The binder covered a stretch of β-strands and adjoining loops on CotE, an outer spore coat protein of the Bacillaceae. Exposed tryptophans and aliphatic side chains lay there among polar residues and backbone groups available for hydrogen bonding.

The target sequence: MPSENDARYREIVTKAVCGKGKKNCKDIHVIKPPQKPSSILGCWIINHEYEADRKGDSVEVIGSYDVNVWYSYDDNTKTDVITDNVSYTEVVPLKMKQKELIGDEVDVIARAIKQPNTLEASIGEKGKEVEVEVEKEFSAEIVGETKVCIQIHPDAEDDDYKNVKWEEQVSEEELKKIDTDFLEDKNQ

The starting design, a 65-residue minibinder: NPKFKFFYPEDLDPGFDSDAIEEAEELLEQLEELYEDGDDSEDSNEEIFSLIREISEIFFEALSN

In silico complex, binder last:
Amino acid sequence: MPSENDARYREIVTKAVCGKGKKNCKDIHVIKPPQKPSSILGCWIINHEYEADRKGDSVEVIGSYDVNVWYSYDDNTKTDVITDNVSYTEVVPLKMKQKELIGDEVDVIARAIKQPNTLEASIGEKGKEVEVEVEKEFSAEIVGETKVCIQIHPDAEDDDYKNVKWEEQVSEEELKKIDTDFLEDKNQ
Amino acid sequence: NPKFKFFYPEDLDPGFDSDAIEEAEELLEQLEELYEDGDDSEDSNEEIFSLIREISEIFFEALSN
């Protein structure tokens, strides 16, 4: 059986996930209703929007959402809802999986895997403000072009993946066999 | 960890109408389901606010009696 030194390898250029990370984010927002609250009846978040961009080995997520607080006032005889728009910047660190990107272009993908949601809402110590703790969680990736080294099956002059798509200086016999698509299923 | 609650009956003045409490509690359950199943669309969010207004009207009438 040939040793590993007899294996054939080929470099290909492909788009791949080059960095990936997650971040759970918690923050406390202070909201002051126009009336002194007696009780908090509900708290929920709507209209979450966000955009993401790469910053070095991280993804910066900038977004906003509306925090709604349903409360009673006047000794629990009246109710109202106060809405506060919250803007934020979150930084999601990436673990870099691939060594080098080819070129400058990357695709940035960020996804709220937990939408902003209220963990707690309470009336502050002075009785005039509502403190809302919000949790959200992002998953972030960057995708870019990179070179990967693949192993060509040792007994195939493997044309099928090809065509495609991979070429390099090889023996003439290997060149004649590398005709198929550029393989996604070369033997892997 | 419910996002909505109607405050406890013991936090209300004596004589709070029990029929109004029961009606509001049914609507509060609907509100929680609406929010949990919601998709943050304008229509879904408007339905939440509409239901909150309905619950608030029931609550206000009960407190006014």
């Amino acid at each position: 059986m040939p040793s590993e030194n007899d294996a054939r390898y080929r470099e290909i250029v492909t788009k791949a996930v080059c960095g990936k990370g997650k971040k759970n984010c918690k923050d406390i927002h202070v909201i002051k209703p126009p009336q002194k609250p007696s009780s908090i009846l509900g708290c929920w978040i709507i209209n979450h929007e966000y955009e993401a961009d790469r910053k070095g080995d991280s993804v910066e997520v900038i977004g906003s959402y509306d925090v709604n607080v349903w409360y009673s006032y006047d000794d629990n005889t009246k109710t109202d809802v106060i809405t506060d728009n919250v803007s934020y910047t979150e930084v999601v660190p990436l673990k870099m999986k691939q060594k080098e990107l080819i070129g400058d272009e990357v695709d940035v993908i960020a996804r709220a895997i937990k939408q902003p949601n209220t963990l707690e809402a309470s009336i502050g110590e002075k009785g005039k403000e509502v403190e809302v703790e919000v949790e959200k969680e992002f998953s972030a990736e960057i995708v870019g072009e990179t070179k990967v080294c693949i192993q060509i099956h040792p007994d195939a002059e493997d044309d099928d993946y090809k065509n495609v798509k991979w070429e390099e200086q090889v023996s003439e016999e290997e060149l004649k066999k590398i005709d198929t698509d550029f393989l996604e299923d070369k033997n892997q | 960890n419910p996002k909505f609650k109607f405050f406890y009956p013991e936090d209300l003045d004596p004589g709070f109408d029990s029929d109004a409490i029961e009606e509001a509690e049914e609507l509060l359950e609907q509100l929680e389901e609406l929010y949990e199943d919601g998709d943050d669309s304008e229509d879904s969010n408007e339905e939440i606010f509409s239901l909150i207004r309905e619950i608030s009207e029931i609550f206000f009438e009960a407190l006014s009696n």

All structures here were modeled, and every verdict on binding is a prediction drawn from a computed interface, not a measurement.

The binder consisted of an N-terminal loop and two helices joined by a short loop. Its Y35, I48, F49 and I52 lay against target W44, while its L28, I52 and I55 met target W70. Each candidate was made from, and compared with, the best design so far, called the template. Changes always refer to binder residues.

The first candidate was D40H+E42N+F59M. D40, between the helices, rested on target I46 and hydrogen-bonded to the backbone of target N47 and H48; E42 and F59, in the second helix, had no steady contact. The candidate came out ahead in the prediction and became the template. H40 stayed on target I46 and formed a backbone-to-backbone bond with target N47, which the new N42 also hydrogen-bonded. M59 remained uninvolved, but binder N45 gained a bond to target W44. A short neutral amide may suit this polar edge better than glutamate, though no change was tested alone.

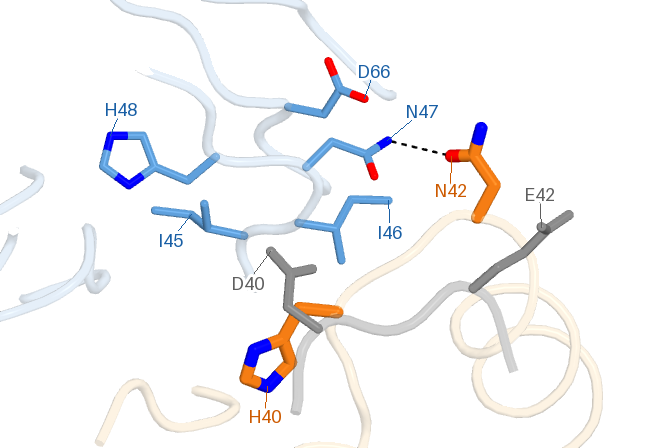
D40H and E42N near target I46, N47 and H48, with old side chains in gray, new ones in orange and target residues in blue. The close-ups each come from a single predicted structure, whose polar contacts are dashed; a bond that most other predictions lack is treated as absent in the text.

Next came F6L+F60L. F6, in the N-terminal loop, touched target W70, and F60, late in the second helix, lay across target L41, N76 and T79. Predicted affinity was essentially unchanged, and the template stayed. L6 only grazed target L41, while L60 shifted to target T77 and K78. Leucine apparently preserved enough nonpolar contact to stand in for the rings.

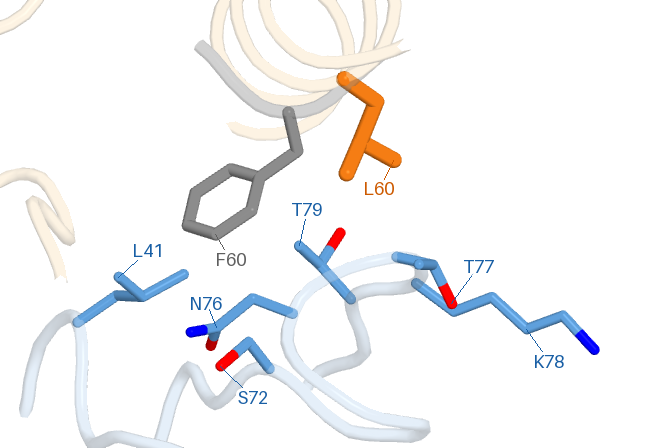
F60L among target L41, N76, T77, K78 and T79.

H40Q+N45Q+F60E altered that same phenylalanine, the histidine on target I46 and N47, and N45, which touched target W44 and I46 from the second helix. This candidate was predicted to bind far more weakly. Q40 made only faint contact, Q45 lost the bond to target W44, and binder N42 let go of target N47. E60 reached target K78 and hydrogen-bonded to target T79 but left target L41. The new polar contacts probably could not repay losses at both ends of the helix.

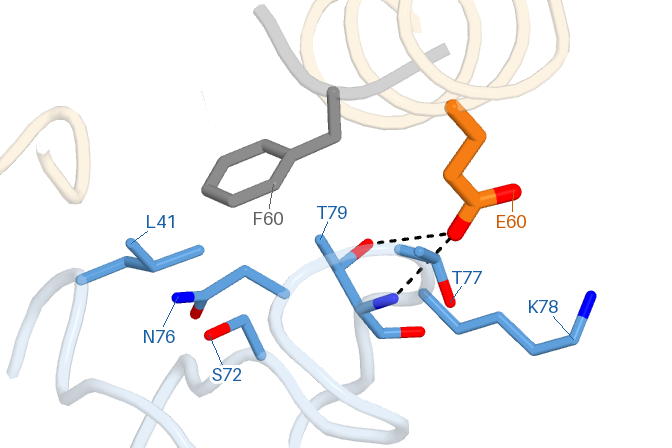
F60E beside target L41, K78 and T79.

In D13Y+L31I+I52E, loop residue D13 had no steady partner, L31 in the first helix brushed target W70, and I52 sat against target W44, W70 and V81. The result was far inferior by the score, and the model could not place the binder reliably. I52E is the likeliest cause, since burying a carboxylate among nonpolar side chains strips it of water with little in return.

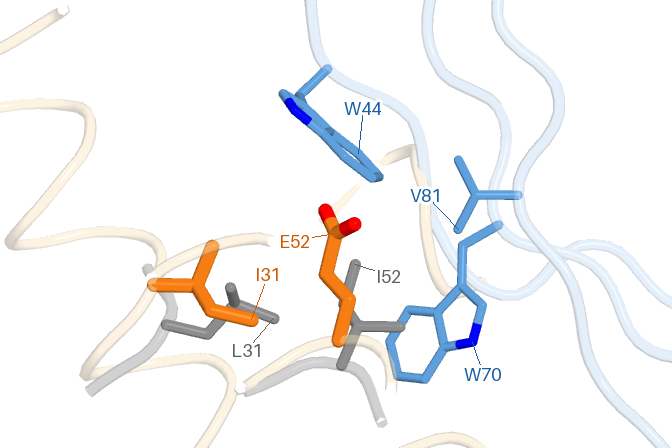
I52E and L31I overlaid on the template's pose, near target W44, W70 and V81.

Y35K+I55V+F60L changed Y35, which lay on target W44 and bonded to the backbone of target I45, along with I55 on target W70 and, again, F60. Predicted affinity decreased sharply, and no dependable binding mode emerged. Because F60L had been tolerated earlier, suspicion falls on the other changes. Lysine lacks tyrosine's flat ring and hydroxyl, and valine has less reach than isoleucine.

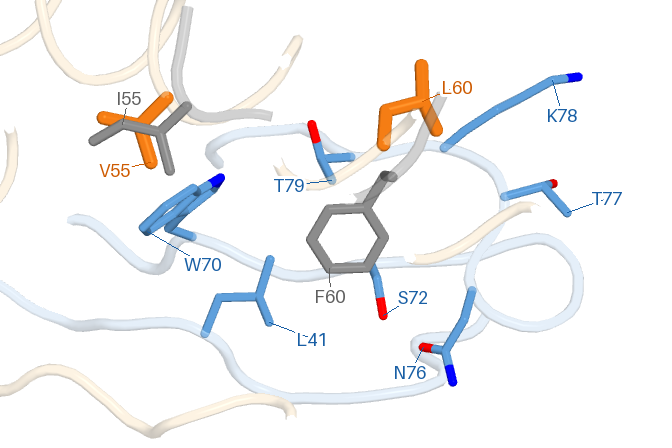
F60L and I55V with target L41, W70, N76 and T79.

The next candidate was Y8E+S41D+S56D. Among these, loop residue Y8 had no lasting contact, loop residue S41 skimmed target I46 and N47, and S56 in the second helix hydrogen-bonded to target T79. It was predicted to bind more tightly and took over as the template. E8 stayed free, D41 remained peripheral and D56 kept the bond to target T79, while binder F7 gained contact with target S72. Aspartate may be the better acceptor for a threonine hydroxyl, but the contacts do not clearly explain the gain.

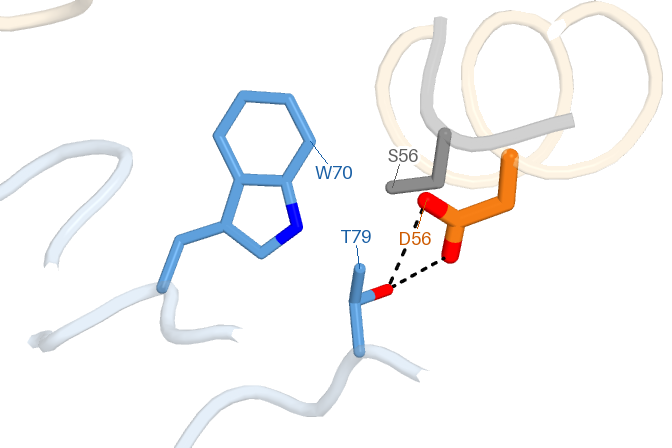
S56D next to target W70 and T79.

K3E+L12V+N45Q followed. K3 paired its backbone with target C43 and hydrogen-bonded to target N117, L12 had no steady contact, and N45 bonded to target W44 while touching target I46. The candidate fell far behind in the prediction, with its placement uncertain. Glutamine may fit less well than the shorter asparagine, or valine may have disturbed the loop, but this comparison could not separate the changes.

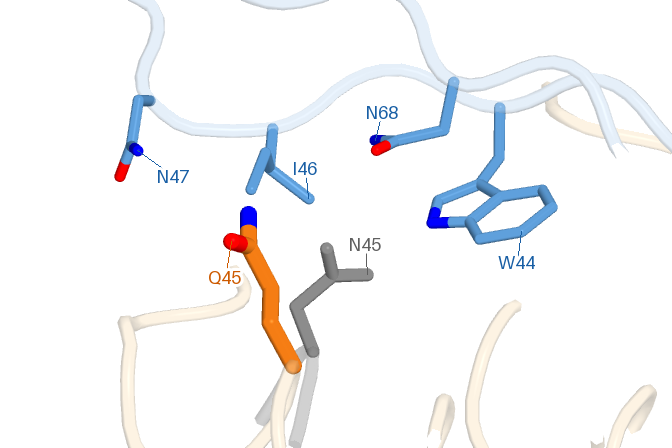
N45Q superimposed on the template's pose, with target W44, I46, N47 and N68.

In K5R+D11N+F49M, K5 lay against target L41 and paired with its backbone, D11 grazed target N76, and F49 in the second helix covered target W44 and V81. Predicted affinity dropped steeply, and the model found no convincing complex. The loop changes were fairly conservative, so the loss of a rigid ring beside the tryptophan is a plausible, unproven cause.

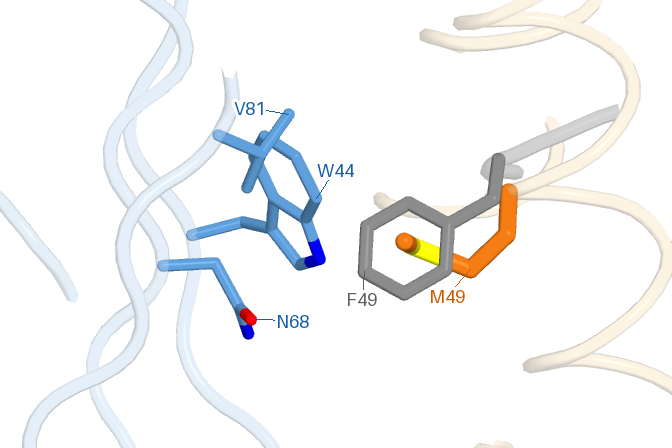
F49M laid onto the template's pose, near target W44, N68 and V81.

P9V+D43E involved a proline in the N-terminal loop and an aspartate in the second helix, neither in steady contact with CotE. It proved far inferior by the score. The new residues made no steady contact either, and binder F60 lost touch with target T79, which hardly explains so large a decline. Proline restricts the backbone and may have helped hold the loop in shape.

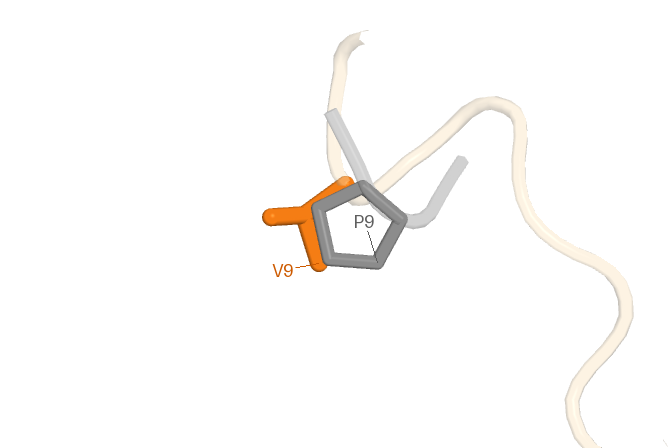
P9V, with no target residue close enough to be drawn.

N1Q+F7N also concerned this loop, where N1 bonded to the backbone of target L119 and F7 nestled against target L41, S72 and N76. Binding was predicted to be much weaker. Q1 merely rested on target L119, and N7 hydrogen-bonded to target S39 and N76. Farther away, binder Y35 lost its bond to target I45, and binder F60 left target T77 and T79. A small amide seems a poor replacement for a ring covering a leucine.

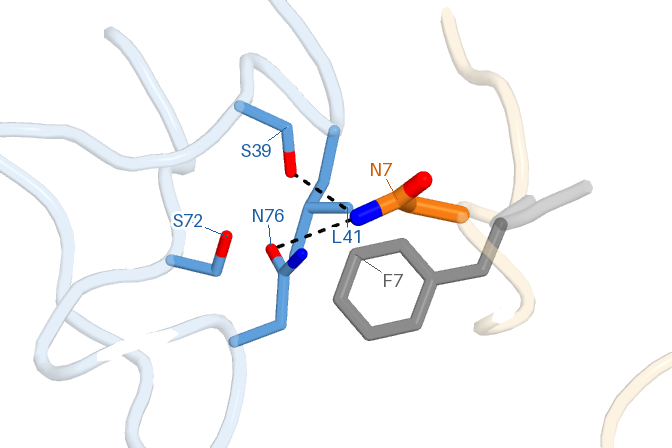
F7N amid target S39, L41, S72 and N76.

K3E+L28V revisited the lysine bonded to target C43 and N117 and shortened L28, which touched target W70 from the first helix. Predicted affinity increased, making this the template. E3 lay against target N117 without the former hydrogen bonds, V28 had no steady contact, and binder F6 settled back onto target W70. The smaller valine may have made room for that ring. The result also suggested that K3E alone had not caused the decline of K3E+L12V+N45Q.

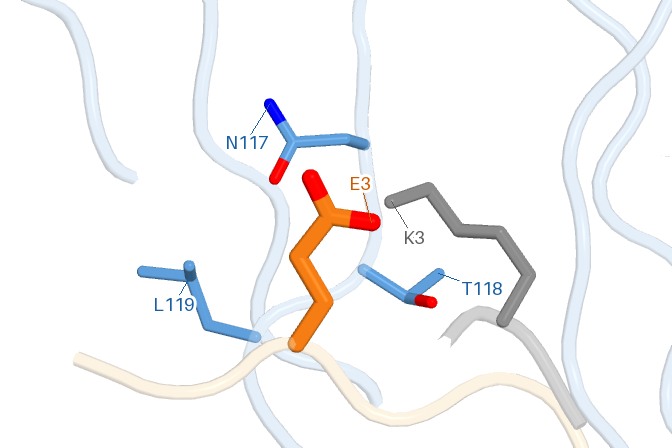
K3E near target N117, T118 and L119, with the old binder laid onto the new pose.

P9V+L12V+S64A combined the loop proline with L12, now lightly touching target S39, L41 and N76, and S64, at the end of the second helix against target K78. It came out far behind in the prediction and could not be positioned with confidence. Both loop changes had appeared in poor candidates before, hinting that the loop's shape mattered more than its sparse contacts implied.

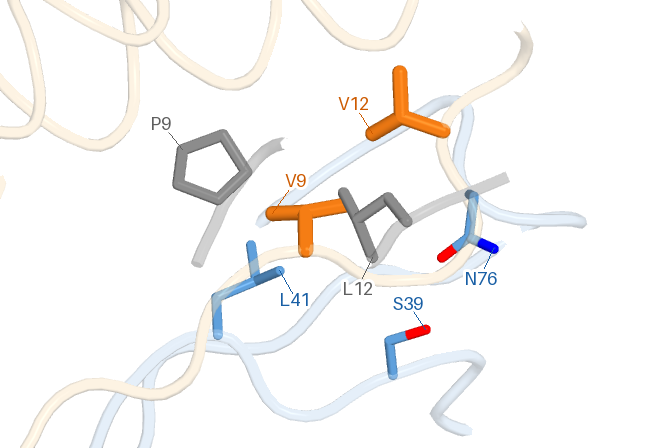
L12V and P9V with target S39, L41 and N76.

In P9V+N45Q+I58V, only N45 had steady partners, target W44 and I46; P9 and the second helix's I58 had none. The candidate was predicted to bind more weakly. Neither valine engaged CotE, while Q45 kept both partners and added a hydrogen bond to target N68. The extra bond may have offset some of the cost of P9V, but it did not produce a better design.

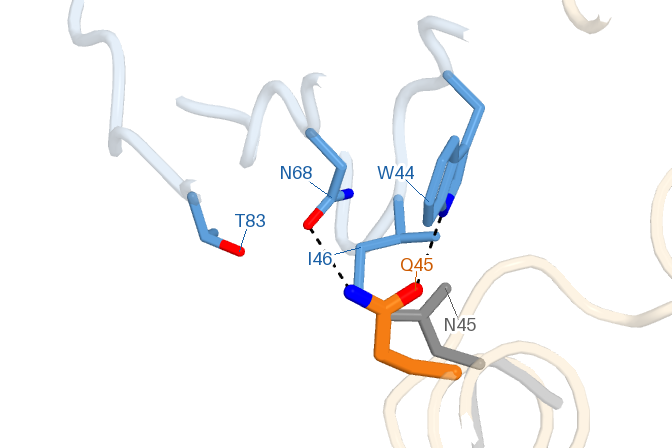
N45Q among target W44, I46, N68 and T83.

P9V+F49L+E54Q replaced the proline, the ring on target W44 and V81, and E54, a helix residue without steady contact. Predicted affinity decreased greatly, leaving no trustworthy pose. Leucine, like methionine, may fill the phenylalanine's space poorly, although P9V could account for much of the loss.

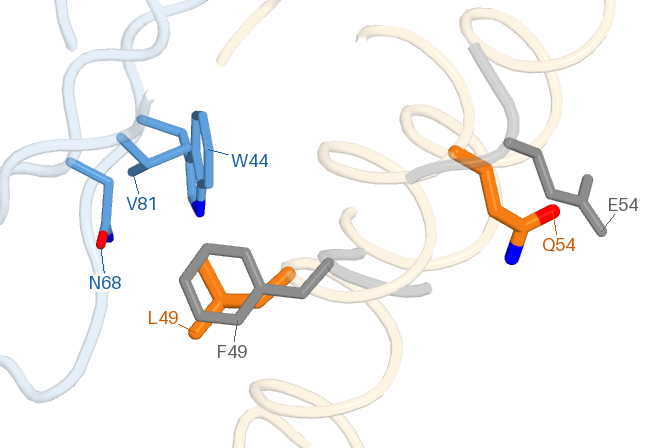
F49L and E54Q overlaid on the template's pose, with target W44, N68 and V81.

F7H+H40N+D56H touched separate parts of the interface. F7 paired with the backbone of target L41 and lay against target L41 and W70, H40 met target I46 and N47, and D56 bonded to target T79. The candidate was far inferior by the score, and its docking was unresolved. Position 7 had again become more polar and position 40 had again lost its ring, so either, or the loss of the aspartate, could be responsible.

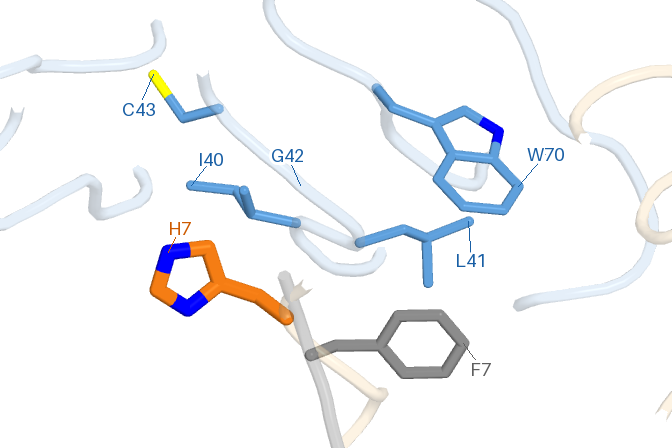
F7H beside target I40, L41, G42, C43 and W70.

The best design overall therefore carried D40H+E42N+F59M, Y8E+S41D+S56D and K3E+L28V. It was predicted to bind far more tightly than the starting design, with a confidently modeled interface.

Its sequence: NPEFKFFEPEDLDPGFDSDAIEEAEELVEQLEELYEDGDHDNDSNEEIFSLIREIDEIMFEALSN

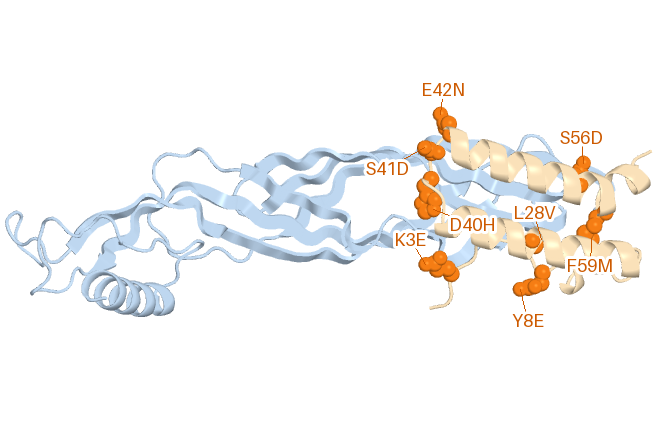
The final complex, with the target in pale blue, the binder in pale orange and side chains that differ from the start as orange spheres.

The predictions favored a nonpolar cover over target W44 and W70, supplied by binder F6, L31, Y35, I48, F49, I52 and I55. Alongside it, binder F4, K5 and F7 paired their backbones with target T118, C43 and L41, respectively, with phenylalanine preferred at position 7. The edges suited compact polar residues: binder H40 and N42 at target N47, binder N45 at target W44, and binder D56 at target T79. Binder position 60 accepted phenylalanine or leucine, and position 28 could shrink to valine.

Although the changes were always tested in groups, the predictions argued against charges at binder positions 35, 52 and 60, polar replacements for F7, giving up the rings of H40 and F49, and lengthening N45. They also favored keeping the loop's P9 and L12, even though neither made much contact with CotE.